# Fitting a minibinder to a helical site on a TetR family regulator

How does a small protein cover a surface where greasy and aromatic side chains lie among polar and charged ones? It has to shield the former from water without stranding the latter, and its shape has to fit both. That is the problem posed by this mostly helical site on a TetR family transcriptional regulator from Bacillota. All structures here are computed, and every binding outcome is inferred from them rather than measured.

Target sequence: MGRPYTEEERAELKLRIKETASKMFMHQGFKDFRIQELTKQVGISLGGFYTFYKDKEALYEEILRDEKNRIRKKIIMIIKEENQTPKDFFTDLANVLIDKTNTNKFYTNEYSSLLETLVWNDDPVTAEDNLHFIQQIRKVWINKGITISASDEELASAVATLAILCTNKDKIGAGFQSWYQVIEKMLLEHL

Starting binder: MSPEEIRERFRRMLESDPEYREAKRKSRSPFELINRILKVALRLAEENGEGSFDDALAAFAGEFE

The binder has 65 residues, so every residue numbered above 100 belongs to the target. Each mutant is made from, and compared with, the working design, meaning the best so far. A mutation carries forward only where stated.

## N35E

Binder N35, on helix 3, rests against target W120. What happens when its amide becomes a longer, charged glutamate?

Result: Predicted binding is about the same. E35 trades the W120 contact for a hydrogen bond to S157, while binder K39 reaches I164 and I34 leaves I183. These gains and losses may cancel.

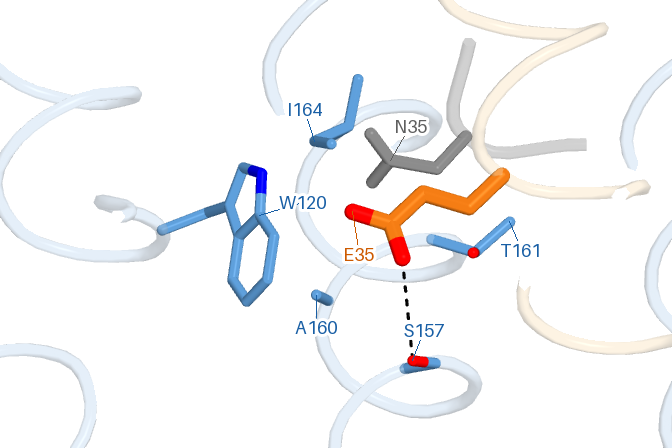
N35E, with the old side chain in gray, the new one in orange, and target W120, S157, A160, T161 and I164 in blue. In every panel, a dashed line is a polar contact in that particular model; the text follows the consensus of the predictions, so the two can differ.

## L38H

Binder L38, also on helix 3, nestles against target I164, L165 and W179. How does histidine fare there?

Result: The mutation is predicted to weaken binding. The mutant cannot be placed reliably on the target, so its contacts are unknown. A polar ring probably suits these hydrophobic neighbours less well than leucine does.

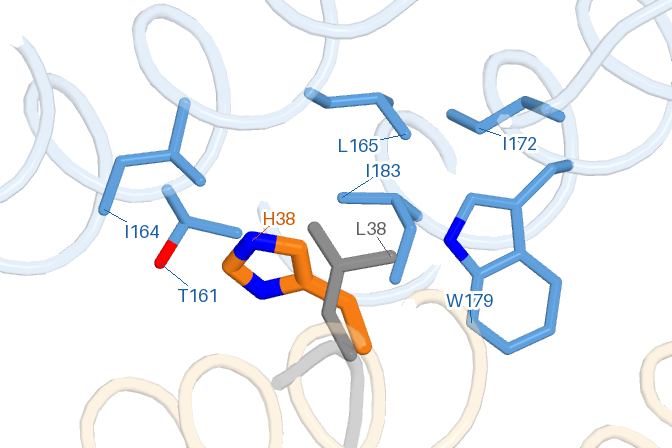
L38H among target I164, L165, W179 and I183.

## L38D

What if the same leucine, touching I164, L165 and W179, becomes aspartate?

Result: Predicted binding is far weaker. Again, no trustworthy bound arrangement emerges. Burying a carboxylate strips away its water, and these nonpolar neighbours offer little in return, which may explain why aspartate costs more than histidine.

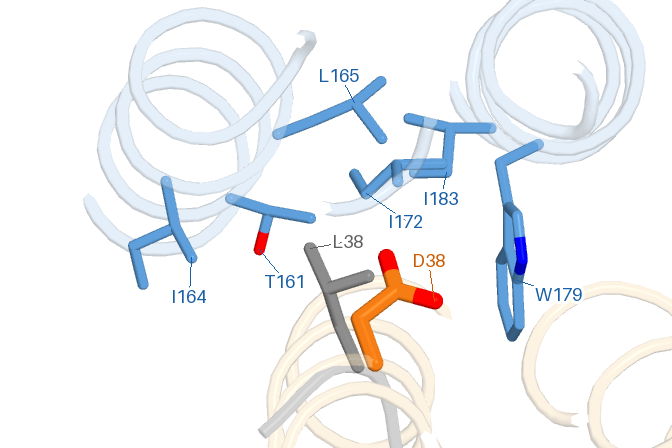
L38D, laid onto the earlier design's pose, with target I164, L165, W179 and I183.

## A58S

Binder A58, on helix 4, has no consistent contact with the target. What does adding a hydroxyl do?

Result: The modelled interaction gets stronger, and A58S joins the working design. S58 only grazes target W179, but binder D54 gains a hydrogen bond to that tryptophan and F64 settles against it. K39 also meets I164, while the I34–I183, N35–W120 and F60–V182 contacts disappear. The benefit may come indirectly, from rearrangement around W179.

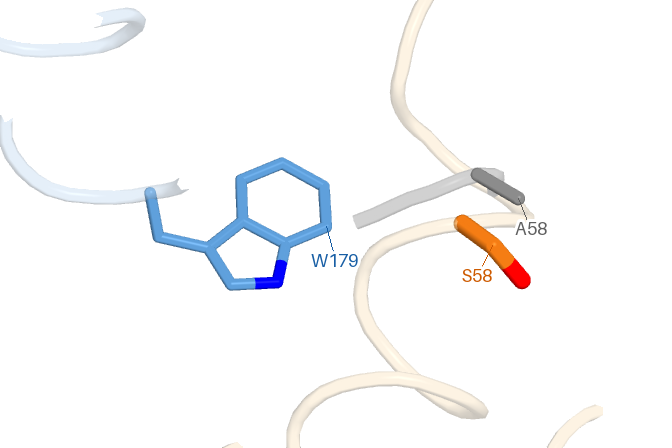
A58S beside target W179.

## K39Q

Binder K39, on helix 3, now lies against target I164. What is the effect of swapping it for uncharged glutamine?

Result: Expected affinity is essentially unchanged. Q39 keeps the I164 contact, suggesting that the carbon stem of the side chain matters more here than its charged tip.

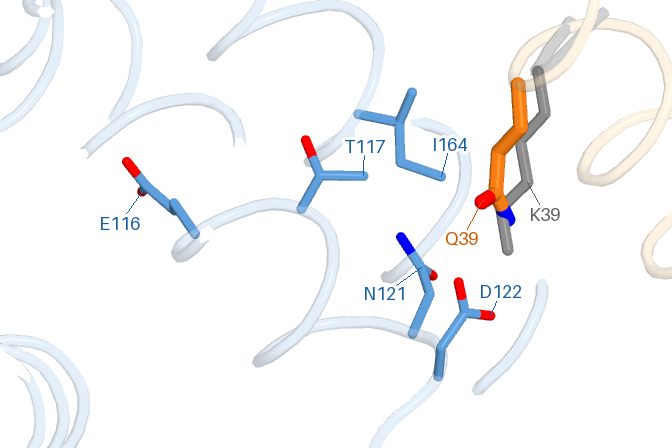
K39Q with target E116, D122 and I164.

## D54L

Binder D54, on helix 4, forms a hydrogen bond with target W179. How does nonpolar leucine compare?

Result: This mutant is expected to be a weaker binder. L54 lacks the hydrogen bond and merely brushes I172. Binder K39 gains a salt bridge to D122, but F53 loses its packing against W179, and F64 leaves V182 and I183. A bulky hydrophobic group here may unsettle the aromatic contacts of helix 4.

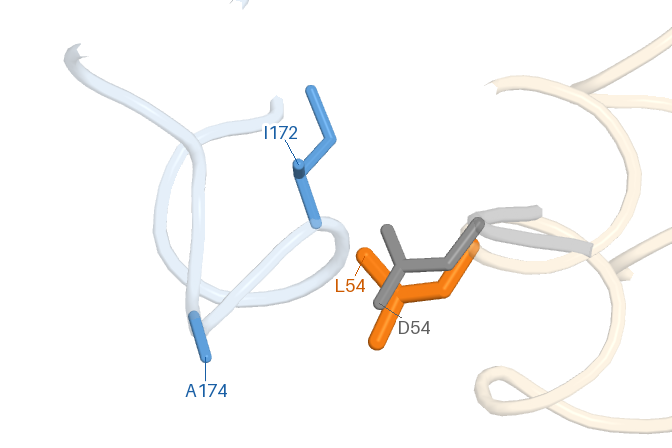
D54L near target I172 and A174, with the old binder laid onto the new pose.

## L57W

Binder L57, on helix 4, leans on target W179. What follows when it becomes a tryptophan itself?

Result: The mutation is expected to reduce affinity. W57 touches both W179 and I183, and binder A61 also reaches W179, but F64 loses W179, V182 and I183. The large ring seems to gain its contacts at the expense of F64.

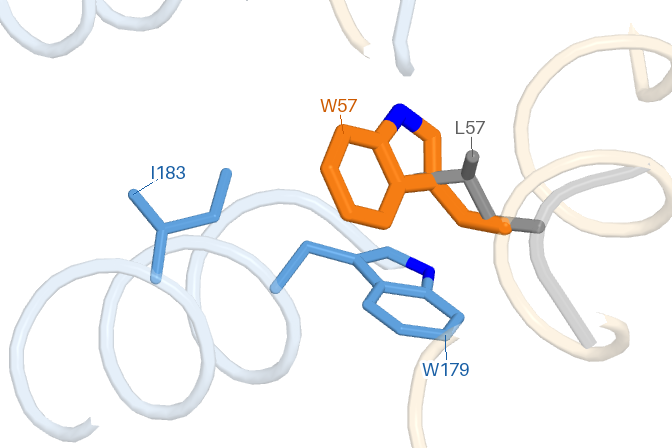
L57W with target W179 and I183.

## E50P

Binder E50 sits in a loop and makes no lasting target contact. What does proline, which restricts the backbone, do there?

Result: The modelled interaction stays about as strong. P50 skims target D170, K171, I172 and G173, probably too lightly to contribute much.

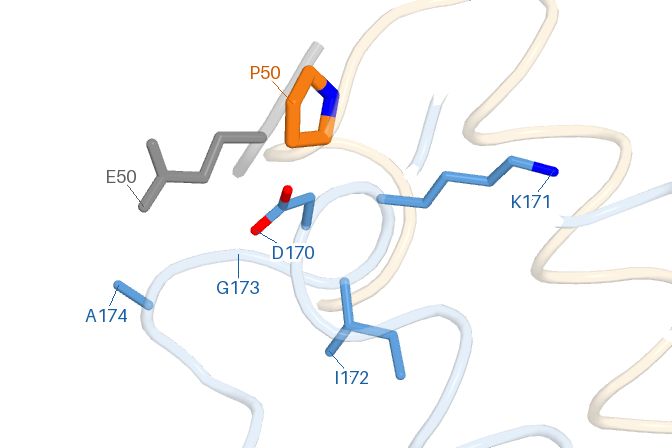
E50P alongside target D170, K171, I172 and G173.

## E50S

And if that same unengaged glutamate becomes a small, polar serine?

Result: No appreciable change in binding is predicted. S50 makes only glancing contact with K171, I172 and G173. With glutamate, proline and serine behaving alike, this position appears peripheral.

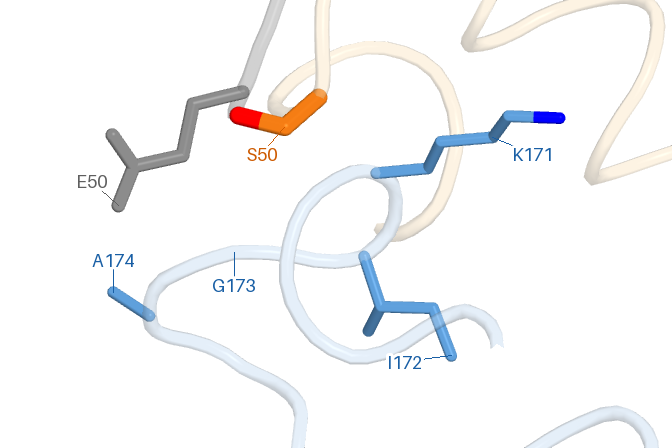
E50S alongside target K171, I172, G173 and A174.

## S29Y

Binder S29, in the loop before helix 3, touches target E154. How does the much larger tyrosine fare?

Result: Predicted affinity holds roughly level. Y29 keeps E154 and adds A150 and H190. Meanwhile, binder F31 gives up E154, H190 and L191 for T161 and M186. The two rings may compete for one patch, leaving little net benefit.

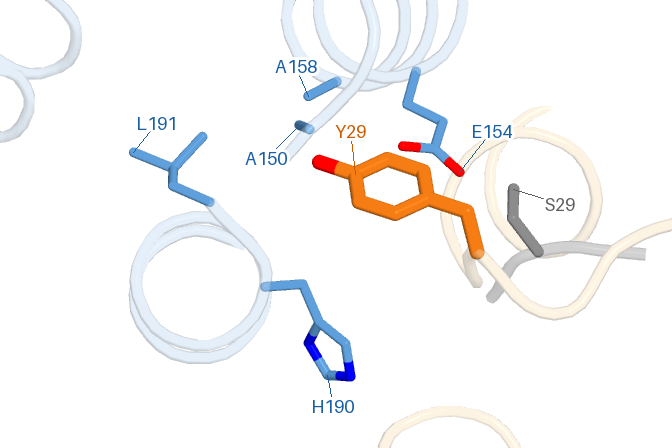
S29Y with target A150, E154, H190 and L191.

## L42F

Binder L42, on helix 3, sits against target N168 and I172. What happens with phenylalanine in its place?

Result: The modelled interaction gets weaker. F42 keeps those partners and adds I164 and K171, but binder F64 loses I183. In this pose, fitting the ring may compromise packing elsewhere, though the contacts do not establish the cause.

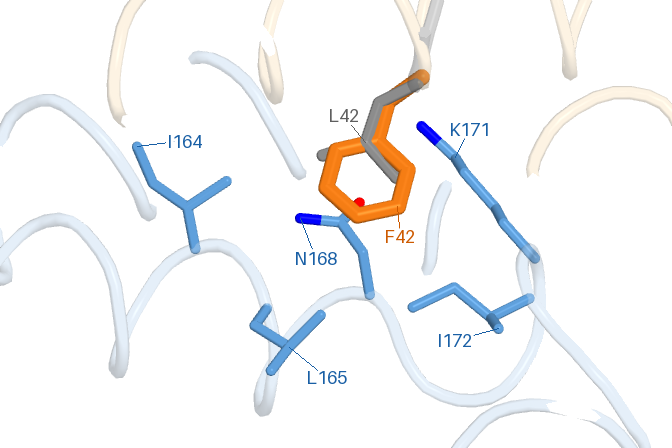
L42F among target I164, N168, K171 and I172.

## S16E

Binder S16, on helix 1, has no regular partner on the target. What does a negative charge there do?

Result: Binding is predicted to remain much the same. E16 does not engage the target either, which probably explains the indifference.

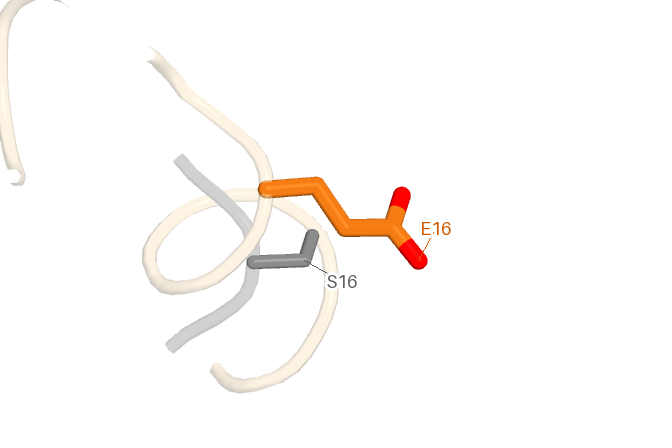
S16E, with no target residue close enough to be drawn.

## D54I

The working design still has D54 hydrogen-bonded to target W179. What does isoleucine do in its place?

Result: This mutation is predicted to weaken binding greatly. I54 lies against G175 instead of bonding to W179, and binder F64 loses I183. As with leucine, hydrophobic bulk seems unwelcome. Isoleucine's branch next to the backbone may make the fit more awkward still, but the contacts alone do not explain the size of the drop.

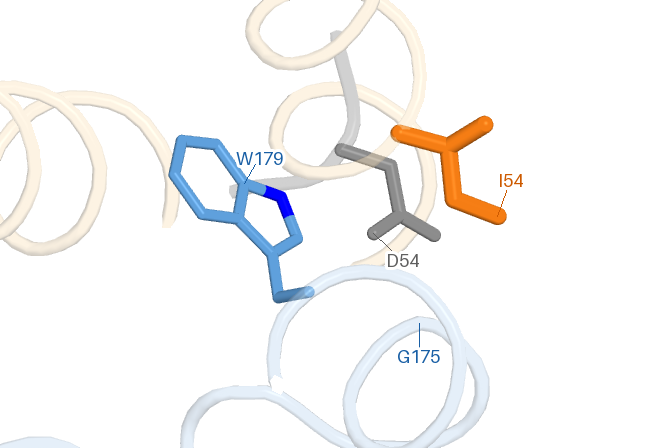
D54I beside target G175 and W179.

## N35L

In the working design, binder N35 only brushes target A160, T161 and I164. How does leucine, similar in size but nonpolar, compare?

Result: The mutation is expected to enhance affinity, and it is kept alongside A58S. L35 packs against A160 and T161, although binder F64 loses I183. Leucine probably covers the methyl groups of these target residues without the cost of burying an amide or, as with glutamate, a charge.

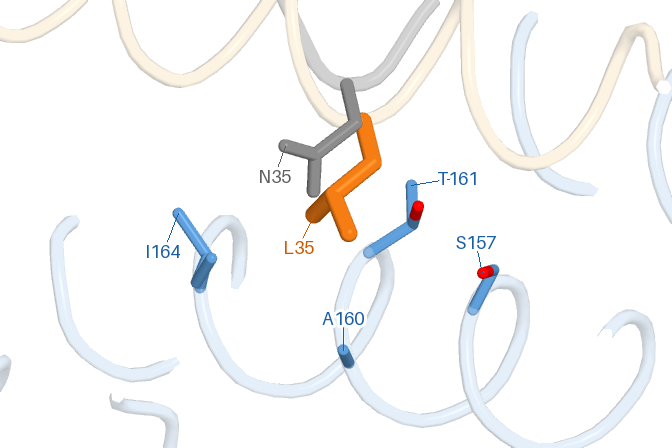
N35L with target S157, A160, T161 and I164.

## D54S

With L35 in place, binder D54 retains its hydrogen bond to target W179. What happens when it becomes serine?

Result: Predicted binding is stronger, so D54S enters the working design. S54 has no persistent target contact, and the binder shifts on the site. I34 gains L187, and both L38 and L42 reach W179. The S29–E154 hydrogen bond is lost, as is the packing of L38 against L165 and F53 against W179. The aspartate's hydrogen bond is evidently dispensable, and a small polar residue may let the helices settle in a way that leucine and isoleucine do not.

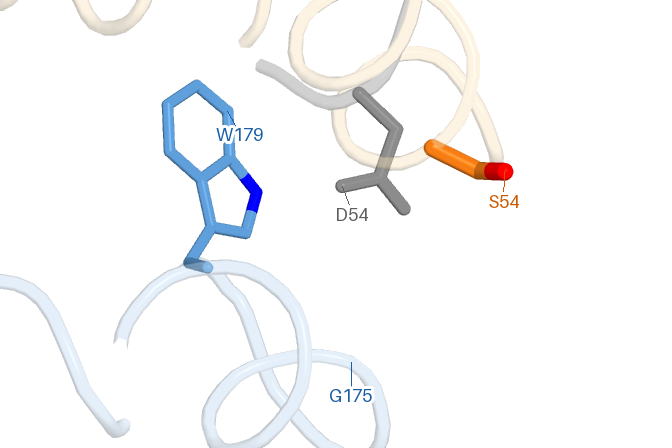
D54S near target G175 and W179.

## L42F alongside N35L and D54S

In the shifted pose, binder L42 touches target N168, I172 and W179. How does phenylalanine fare in this setting?

Result: This time, predicted binding is about unchanged. F42 contacts I164, L165, N168 and I172. Binder L57 gains I172, and S58 and A61 meet W179. In exchange, L38 leaves T161 and W179, and the F53 backbone loses its hydrogen bond to W179. Repacking may now offset the ring's bulk, so a mutation's effect can depend on the rest of the design.

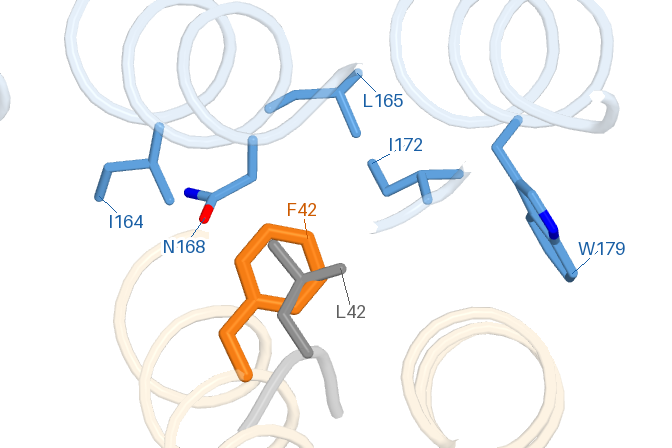
L42F among target I164, L165, N168, I172 and W179.

## E32S

Binder E32, on helix 3, makes only faint contact with target S157. What does shortening it to serine do?

Result: The mutant is expected to be a weaker binder. S32 still grazes S157, but the binder moves. L38 regains L165, F53 packs against W179, and S54 hydrogen-bonds to W179, while I34 leaves L187 and both L38 and L42 leave W179. This largely undoes the rearrangement seen with D54S, suggesting that E32 supports that pose, though its direct contact does not show how.

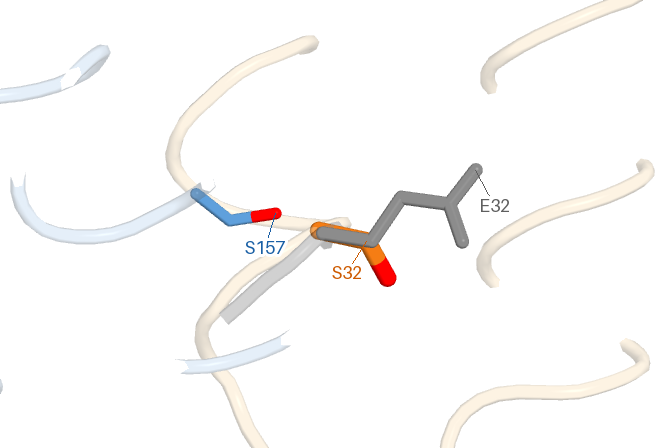
E32S beside target S157.

## F31I

Binder F31, on helix 3, spreads across target A150, E154, A158, L187, H190 and L191. What if isoleucine replaces the ring?

Result: Modelled affinity is similar. I31 keeps E154, A158 and H190 and adds S157. Elsewhere, binder L57 gains I172 and A61 gains W179, while L38 loses T161 and W179, and L42 loses N168. A smaller hydrophobic side chain seems to cover enough of this patch, but the working design keeps F31.

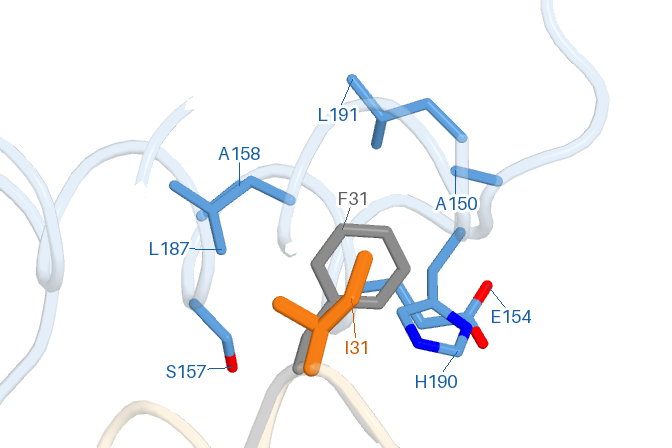
F31I with target E154, S157, A158, L187 and H190.

## The design with A58S, N35L and D54S

The best design overall carries these three mutations and is predicted to bind far more strongly than the starting binder. Its interface is modelled with confidence.

Final sequence: MSPEEIRERFRRMLESDPEYREAKRKSRSPFELILRILKVALRLAEENGEGSFSDALSAFAGEFE

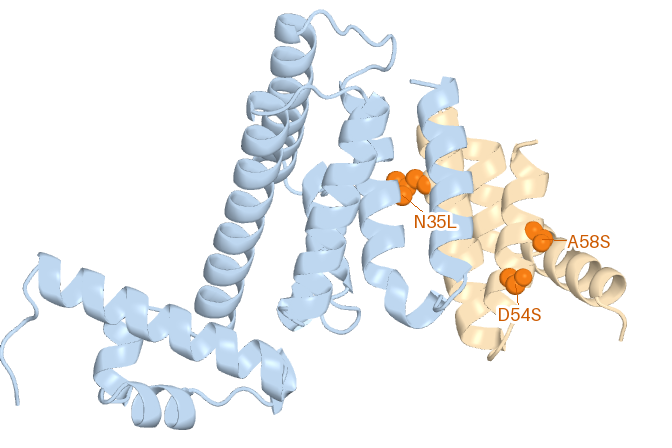
The whole final complex, with the target in pale blue, the binder in pale orange, and the side chains changed by N35L, D54S and A58S as orange spheres.

## What does this target want from a binder?

The predictions favor a continuous hydrophobic face on binder helices 3 and 4. Target W179 is its centre, surrounded by binder L38, L42, A56, L57 and F60 and hydrogen-bonded to the F53 backbone. Binder I34, F60 and F64 extend the face over M186. At the edge, E46 forms a salt bridge with K171, though no mutant tests its value.

Leucine is favored at 35, facing A160 and T161, and no replacement tried improves on leucine at 38, 42 or 57. Position 31 accepts phenylalanine or isoleucine. Serine is favored at 54 and 58, and glutamate over serine at 32, apparently through their influence on neighbouring contacts. Positions 16, 29, 39 and 50 tolerate the changes tried.

The predictions argue against polarity, especially negative charge, at 38, bulky hydrophobic side chains at 54, and tryptophan at 57. Phenylalanine at 42 is neutral at best. A larger side chain often touches more of this target without improving predicted binding, so each mutation is best judged by its effect on the whole interface.